User: The target is the fungal N-terminal domain-containing protein from Aspergillus.

Target sequence: MSGIEIVGVVAAALQIAELGSRVSVKLCTLCHRTRHADTILSGLSKEVALTCNVMRQLGASLKEDKDAHLYSAEACSTAETVLDECQKVFDEINKIIDVSTRSTFRRVALVLAEARRDSSLTVLRSNLEKMKSTMLLMLNVIIYAGQLRK

Starting minibinder: MSEREKKFEEIKKEVGGDKEKGAKAAHELVDELLSAPEKDKEQIKMDILDVQFILASAGDKIYYNMLASQLENTTDPAEKKYVEAKYEELKKQ

Folding the sequences together gives this model.
Amino acid sequence: MSGIEIVGVVAAALQIAELGSRVSVKLCTLCHRTRHADTILSGLSKEVALTCNVMRQLGASLKEDKDAHLYSAEACSTAETVLDECQKVFDEINKIIDVSTRSTFRRVALVLAEARRDSSLTVLRSNLEKMKSTMLLMLNVIIYAGQLRK
Amino acid sequence: MSEREKKFEEIKKEVGGDKEKGAKAAHELVDELLSAPEKDKEQIKMDILDVQFILASAGDKIYYNMLASQLENTTDPAEKKYVEAKYEELKKQ
């Protein structure tokens, strides 16, 4: 694994985590605007935020681990794929909750009712959980390898 | 003995609290997880968690911290319950 490939994964993790942080804030804001705690919206917002935290930790750990990557080139390419899939999920969440500052309470309620009818937000949350779980296990292996080499 | 318990004992025998064997086992399982069919991924995740638990039980502080981190970040109820049970088991040691 070359240092260029590691830099690419680090950059992707940080960029996508920033996108996800903005999505998490939008979900929190939307939950507040609906006047009632929405377990679907709050759960999704938390899932996004936790996924971003794992992405940041992955990026930081890879950046600090200069001399060796424990994963094969294939595993690193798969990590990039998981990050890209997370970005697609964040973009899809944005499309579903795309509300302007001028959107009425009624329009926001209609968007959420449609998304709930389609189960779209529940599916997206499940996909994020799986990707977050995979990244967390990868991060644990990277941290362990770093400690062994010290 | 259930199939899951039998698998756990096989992993425990293979790793034996050895850091190098544990690191190798965890790495191979993560590579397998990334390429496995969706139907097999849950089993492989549980195997990885078992390796972490075995090493933590052998006094490896790094894997103890990893189980704590897993518990903090996991939102899947079944995985959380499994990790909680393992973490509580370690506290009794």
């Amino acid at each position: 694994m070359s240092g260029i490939e590691i830099v690419g994964v680090v950059a992707a993790a940080l960029q996508i985590a920033e996108l996800g942080s903005r999505v998490s804030v939008k979900l929190c804001t939307l939950c507040h605007r609906t006047r009632h705690a929405d377990t679907i919206l709050s759960g999704l917002s938390k899932e996004v935020a936790l996924t971003c935290n794992v992405m940041r930790q992955l990026g930081a750990s890879l950046k600090e681990d200069k001399d060796a990557h424990l994963y094969s080139a294939e595993a690193c390419s798969t990590a990039e794929t998981v990050l890209d899939e997370c970005q697609k999920v964040f973009d899809e969440i944005n499309k579903i909750i795309d509300v302007s500052t001028r959107s009425t309470f009624r329009r926001v309620a209609l968007v959420l009712a449609e998304a709930r009818r389609d189960s779209s937000l529940t599916v997206l949350r499940s996909n994020l959980e799986k990707m977050k779980s995979t990244m967390l296990l990868m991060l644990n292996v990277i941290i362990y390898a770093g400690q062994l080499r010290k | 003995m259930s199939e899951r318990e039998k698998k756990f004992e096989e992993i425990k025998k293979e790793v034996g609290g050895d850091k190098e064997k544990g690191a190798k086992a965890a790495h191979e399982l993560v590579d397998e997880l990334l390429s496995a069919p969706e139907k097999d991924k849950e089993q492989i995740k549980m195997d990885i968690l078992d390796v972490q638990f075995i090493l933590a039980s052998a006094g490896d502080k790094i894997y103890y911290n990893m189980l704590a981190s897993q518990l903090e970040n996991t939102t899947d109820p079944a995985e959380k319950k499994y990790v909680e049970a393992k973490y509580e088991e370690l506290k009794k040691q």

Reply: All structures and binding changes here are computed from models of the interface, not measured.

User: What does M66R do to the binder?

Reply: Met66, in binder helix 4, rests against the target's Asn140 and Tyr144. The mutation is predicted to strengthen binding greatly, so this candidate becomes the template. Arg66 lies along the target's Leu139 and Ile143 and hydrogen-bonds to Asn140. Arginine probably suits this mixed surface because it has a long nonpolar stem and a polar tip.

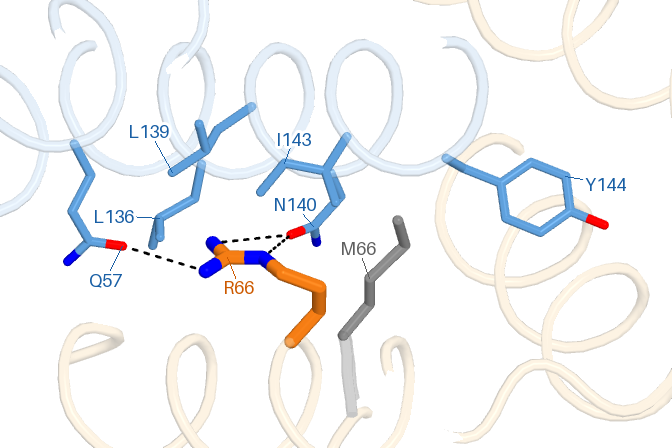
M66R near the target's Leu139, Asn140 and Ile143, with the old side chain gray, the new one orange and target residues blue. In every panel, a dashed line is a polar contact in that particular model; the text follows the consensus of the predictions, so the two can differ.

User: What about D60Q+I62E+R66Q+N73G?

Reply: The binder's loop residue Asp60 hydrogen-bonds to target Gln147. In helix 4, Ile62 grazes target Ile143 and Gln147, Arg66 has the contacts just described, and Asn73 meets target Asn53, Val54 and Lys132. The set is predicted to be strongly deleterious, and no reliable pose emerges. Shortening Arg66 and putting flexible glycine in a helix may both contribute.

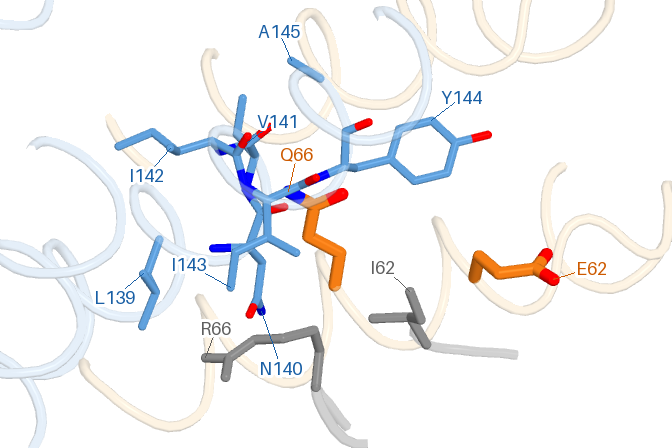
R66Q and I62E laid onto the template's pose, near target Asn140, Ile143 and Tyr144.

User: And Y63S+R66H?

Reply: Both are in binder helix 4, where Tyr63 now has no lasting target contact and Arg66 bonds to target Asn140. The pair is predicted to impair binding severely, leaving the binder's placement uncertain. Histidine may lack arginine's reach, though the serine could share the blame.

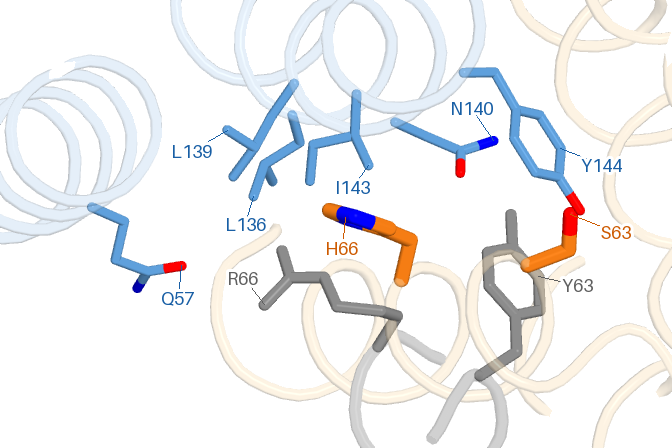
R66H and Y63S near target Leu139, Asn140 and Tyr144.

User: How does H27R+S69Q fare?

Reply: His27, in binder helix 2, touches target Val141, and Ser69, in helix 4, brushes target Gln57. This candidate is predicted to improve binding and becomes the template. Arg27 keeps the Val141 contact, Gln69 just reaches target Leu136, and binder Glu20 and Ala23 now meet target Leu148. Helix 2 may be better seated, but neither mutation can be credited alone.

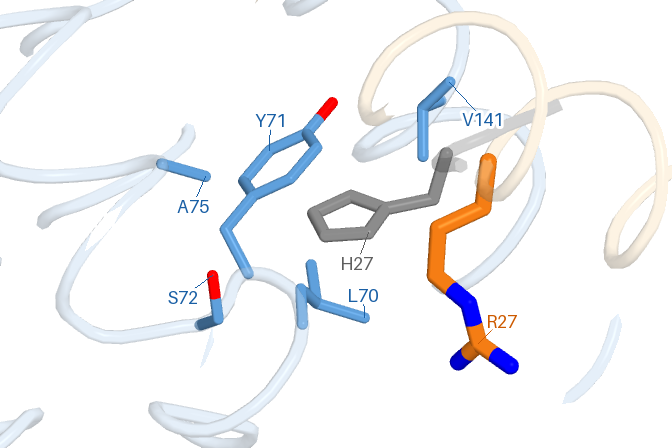
H27R near target Leu70, Tyr71 and Val141.

User: What happens with I62E?

Reply: Binder Ile62 sits against target Gln147. Glutamate here is predicted to weaken binding sharply. It still touches Gln147 and adds target Ile143, so the local contacts do not explain the drop. Farther away, binder Val30 loses target Leu137 and Val141, and binder Leu34 loses target Ala75, suggesting a looser helix 2.

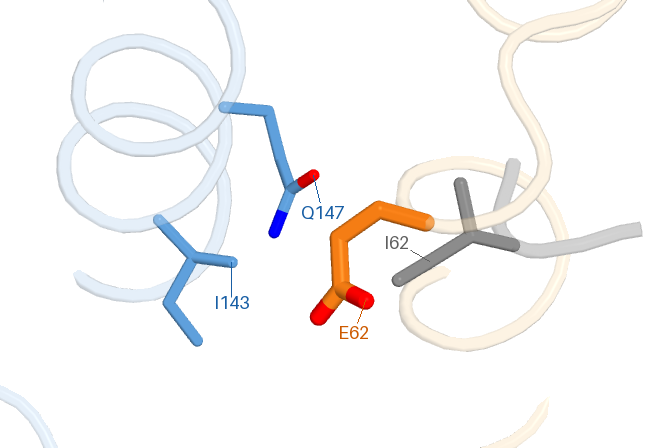
I62E beside target Ile143 and Gln147.

User: And M46K+I62E+N73L+E79L?

Reply: Binder Met46, in helix 3, makes no regular target contact, Ile62 touches target Gln147, and Asn73 has a backbone hydrogen bond with target Lys132. Glu79, in helix 5, lies near the target's like-charged Glu129. Together the mutations are predicted to be beneficial, and all are carried into the template.

Leu73 keeps the backbone bond and adds packing on target Leu136, while Leu79 skims target Ser133. Lys46 stays off the interface and Glu62 remains on Gln147. Extra nonpolar contact and less charge repulsion plausibly explain the gain. The effect of I62E, unfavorable alone, is either outweighed or dependent on its surroundings.

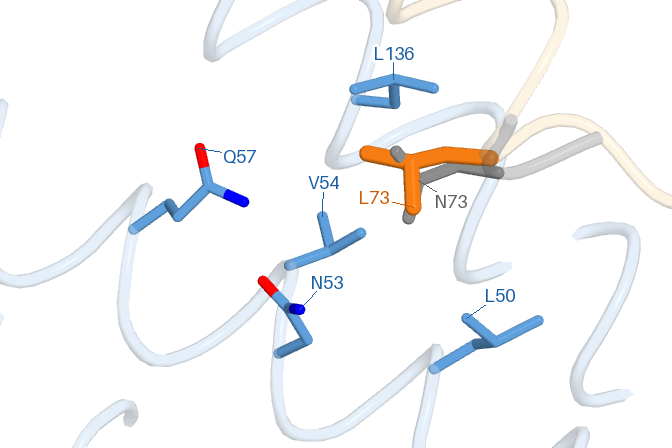
N73L near target Leu50, Val54 and Leu136.

User: What does L49V+Y63A do?

Reply: In this template, Leu49 of binder helix 3 contacts target Leu137, and Tyr63 contacts target Tyr144. The pair is predicted to strengthen binding, making it the new template. Both smaller residues only graze their partners, but binder Ala23 now packs on Tyr144, Asp60 hydrogen-bonds to it, and Ala26 meets target Val141. Removing bulk may let the surfaces settle together.

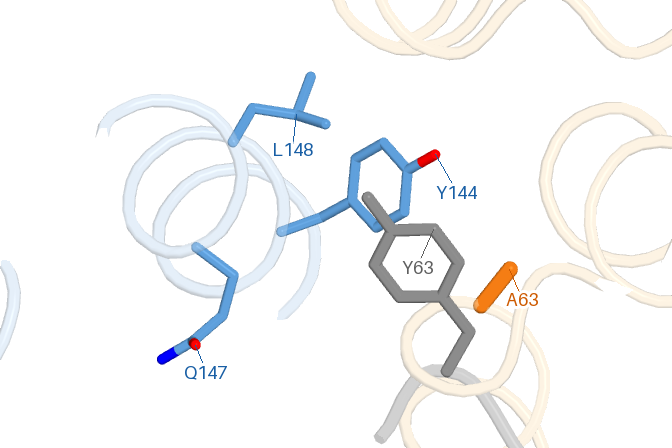
Y63A near target Tyr144, Gln147 and Leu148.

User: How about R27K+D60T+Q70M+T75I?

Reply: Binder Arg27 now leans on target Leu70 and Tyr71, and Asp60 bonds to target Tyr144. Gln70, in helix 4, covers target Leu136 and Leu137 and hydrogen-bonds to Asn140, while the loop residue Thr75 bonds to target Glu47 and Lys132. This set is predicted to be highly deleterious, with no trustworthy pose. Methionine and isoleucine cannot replace those side-chain hydrogen bonds, which may be part of the cause.

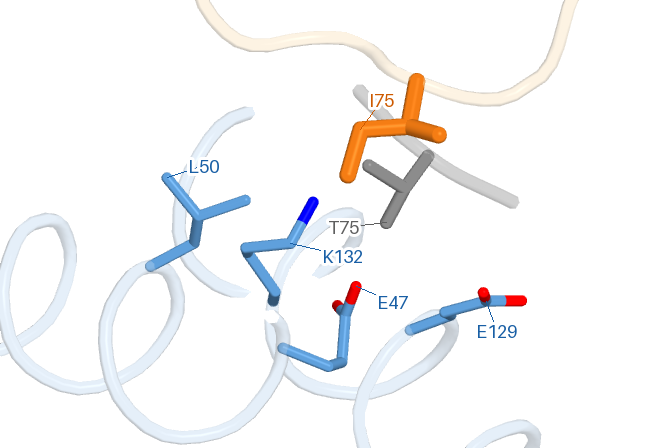
T75I near target Glu47, Glu129 and Lys132.

User: And L33T+E38F+E62G+D76F?

Reply: Binder Leu33, in helix 2, touches target Thr134, and Glu38, in helix 3, grazes target Lys130. Glu62 lies on target Tyr144 and Gln147, and the loop residue Asp76 is close to target Glu129, another acid. The candidate is predicted to weaken binding greatly, and its pose is unresolved. Any relief from repulsion may be outweighed by lost packing or by bulky rings beside charged residues.

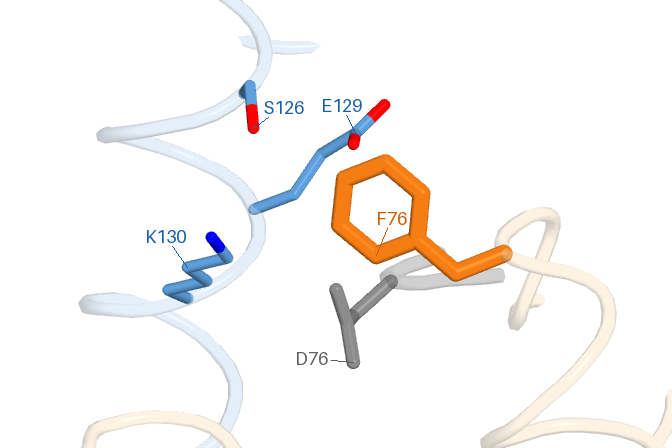
D76F laid onto the template's pose, near target Ser126, Glu129 and Lys130.

User: What about V30I+L79Y?

Reply: Val30, in binder helix 2, nestles among target Tyr71, Met138 and Val141, while Leu79 skims target Ser133. These mutations are predicted to impair binding heavily. The binder shifts, Ile30 meets target Val141 and Ile142, and Tyr79 finds no steady partner. Binder Ala23 and Ala26 lose their hold on target Tyr144 and Val141. The site may be too snug for isoleucine, although tyrosine's role cannot be separated.

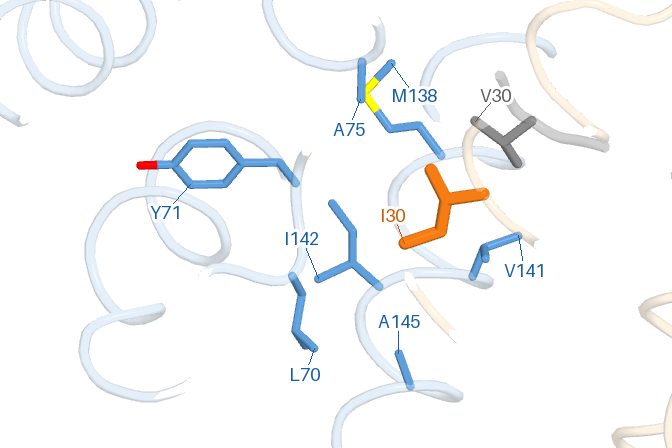
V30I near target Tyr71, Met138, Val141 and Ile142.

User: What does T74Y do?

Reply: Thr74, in the loop after binder helix 4, lightly touches target Lys132 and Leu136. The mutation is predicted to be strongly deleterious. Tyr74 packs on Leu136, but binder Arg27 and Val30 lose target Tyr71, and binder Lys45 stops packing on target Ser133. The large ring seems to gain local contact at the expense of the wider fit.

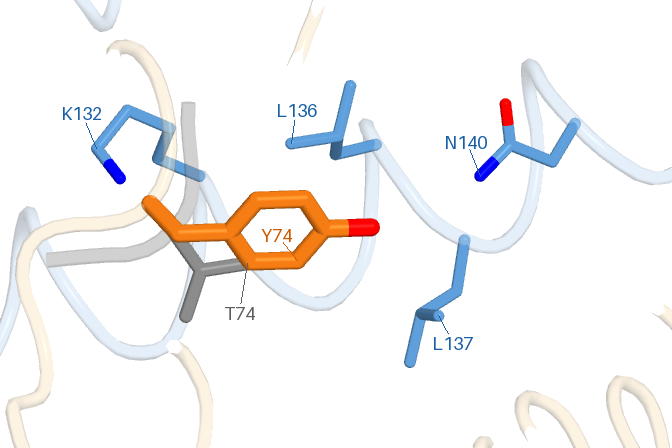
T74Y near target Lys132, Leu136 and Leu137.

User: And L34F+E62D+Q69L+Q70N?

Reply: Leu34, in binder helix 2, rests on target Ala75 and Thr78, and Glu62 on target Tyr144 and Gln147. Gln69 and Gln70 both touch target Leu136 and hydrogen-bond to target Gln57 and Asn140, respectively. The combination is predicted to weaken binding substantially.

Phe34 adds target Thr134 and Met138, but Asp62 loses Tyr144, Leu69 loses the Gln57 bond, and Asn70 keeps only its bond to Asn140. The shorter side chains probably give up useful packing, and phenylalanine may crowd helix 2.

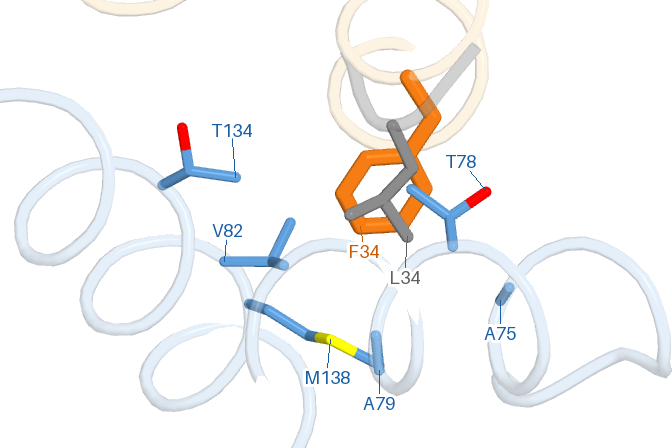
L34F near target Ala75, Thr78, Thr134 and Met138.

User: How does K19E+L55M fare?

Reply: Lys19, in binder helix 2, lies against target Leu148, and Leu55, in helix 3, against target Tyr144. This pair is predicted to impair binding by a wide margin. The pose moves and Glu19 has no stable contact, although Met55 keeps Tyr144 and adds target Gln147. Glutamate may be a poor substitute for lysine's long stem, but either mutation could drive the shift.

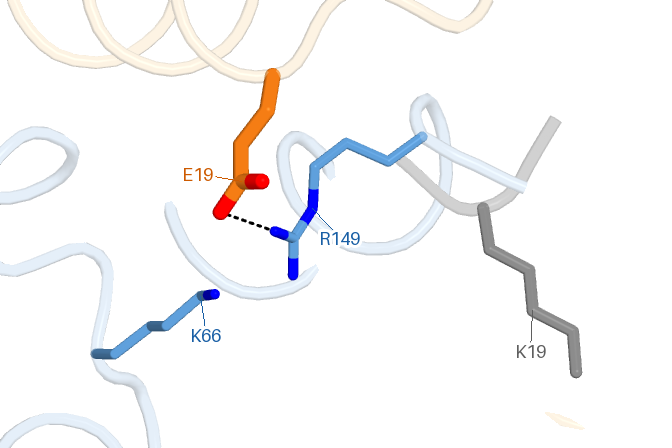
K19E near target Lys66 and Arg149, with the old binder laid onto the new pose.

User: What about V51I+Q52F+Y64L+A85E?

Reply: Gln52, in binder helix 3, brushes target Asn140. Its neighbor Val51, Tyr64 in helix 4 and Ala85 in helix 5 have no consistent target contact. The candidate is predicted to be neutral, so the template stays. Phe52 spreads over target Asn140, Val141 and Tyr144, and the others remain off the interface. A ring apparently fits here, with no net gain in this combination.

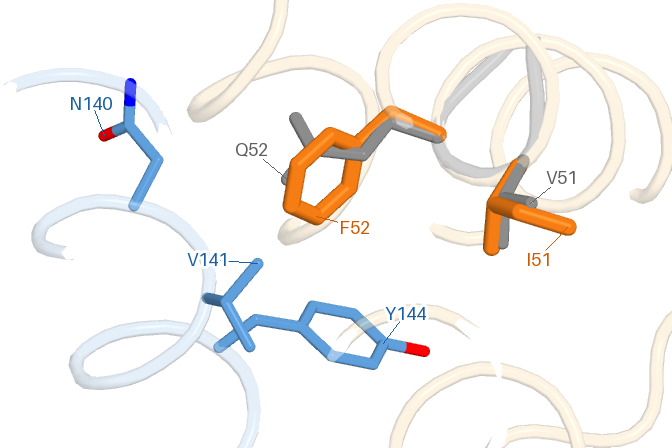
Q52F and V51I near target Asn140, Val141 and Tyr144.

User: And L33I+K45L?

Reply: Binder Leu33 touches target Thr134. Lys45, in helix 3, runs along target Ser133, Thr134 and Leu137, hydrogen-bonding to Ser133 and the backbone of Lys130. The pair is predicted to be severely deleterious. The binder is repositioned, with Leu45 retaining only Leu137 and Ile33 moving to target Leu137 and Val141. Losing lysine's polar anchor is a likely contributor.

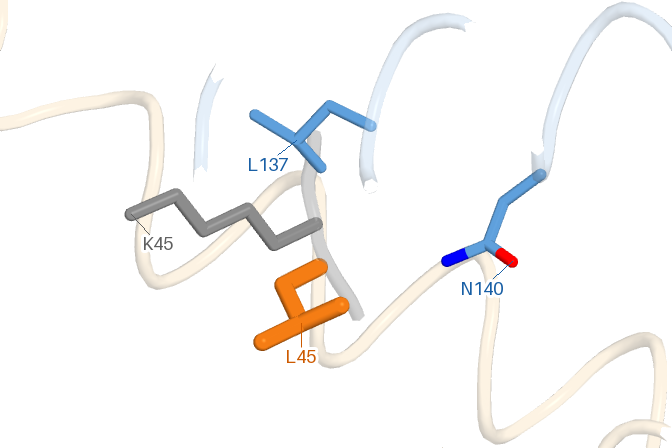
K45L near target Leu137 and Asn140, with the old binder laid onto the new pose.

User: What does R27H+E62I+Q69K+L73Q do?

Reply: Binder Arg27 contacts target Leu70 and Tyr71, and Glu62 contacts target Tyr144 and Gln147. Gln69 and Leu73 both touch target Leu136 and bond to target Gln57 and Lys132, respectively. Binding is predicted to stay about the same, and the template is kept. His27 hydrogen-bonds to Leu70's backbone, Ile62 and Gln73 preserve their predecessors' contacts, and Lys69 disengages. These positions seem tolerant, though gains and losses could cancel.

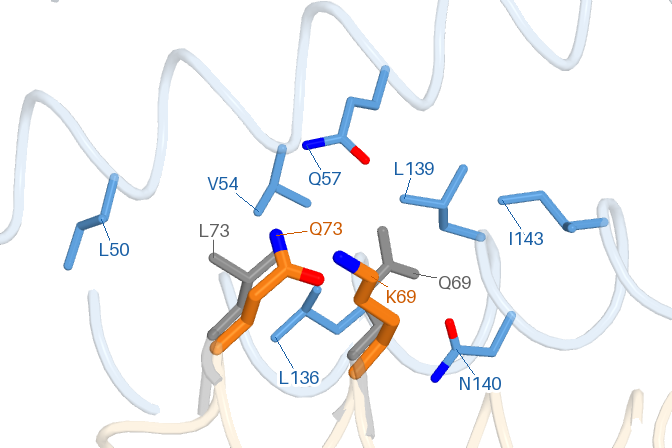
L73Q and Q69K near target Val54, Gln57 and Leu136.

User: Which design is best overall?

Reply: It is the template reached with L49V+Y63A, which also carries M66R, H27R+S69Q and M46K+I62E+N73L+E79L. It is predicted to bind far more strongly than the starting design, with a confidently modelled interface.

Final sequence: MSEREKKFEEIKKEVGGDKEKGAKAARELVDELLSAPEKDKEQIKKDIVDVQFILASAGDKEAYNRLAQQLELTTDPALKKYVEAKYEELKKQ

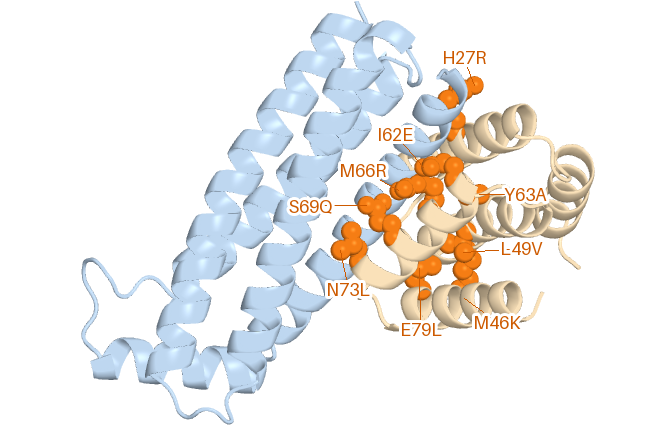
The final complex, with the target pale blue, the binder pale orange and side chains that differ from the start as orange spheres.

User: What does this target want from a binder?

Reply: The predictions favor a close fit along the target helix from Lys130 to Leu148, with packing and hydrogen bonds combined. The clearest single gain is arginine at binder position 66, which bonds to target Asn140 and lies across Ile143 and Tyr144. Binder Lys45 and Gln70 similarly pair a packing stem with a polar tip, while Asp60 and Thr75 supply hydrogen bonds from the loops.

On binder helix 2, the favored pattern is alanine at 23 and 26, valine at 30 and leucine at 33 and 34, covering target Tyr144, Val141, Tyr71, Thr134 and Thr78. Binder Lys19 reaches target Leu148. Smaller residues at binder 49 and 63 are favored as a pair, as is an uncharged 79 alongside its companion mutations. Binder positions 27, 52, 69 and 73 appear more forgiving, and the preference at 62 depends on context.

The predictions argue against tyrosine at binder 74 and, less certainly because other mutations accompany them, against enlarging 30 or 34, shortening 66 or 70, placing an acid at 19, or making 45 or 75 nonpolar. An added local contact does not seem worth unsettling the rest of the interface.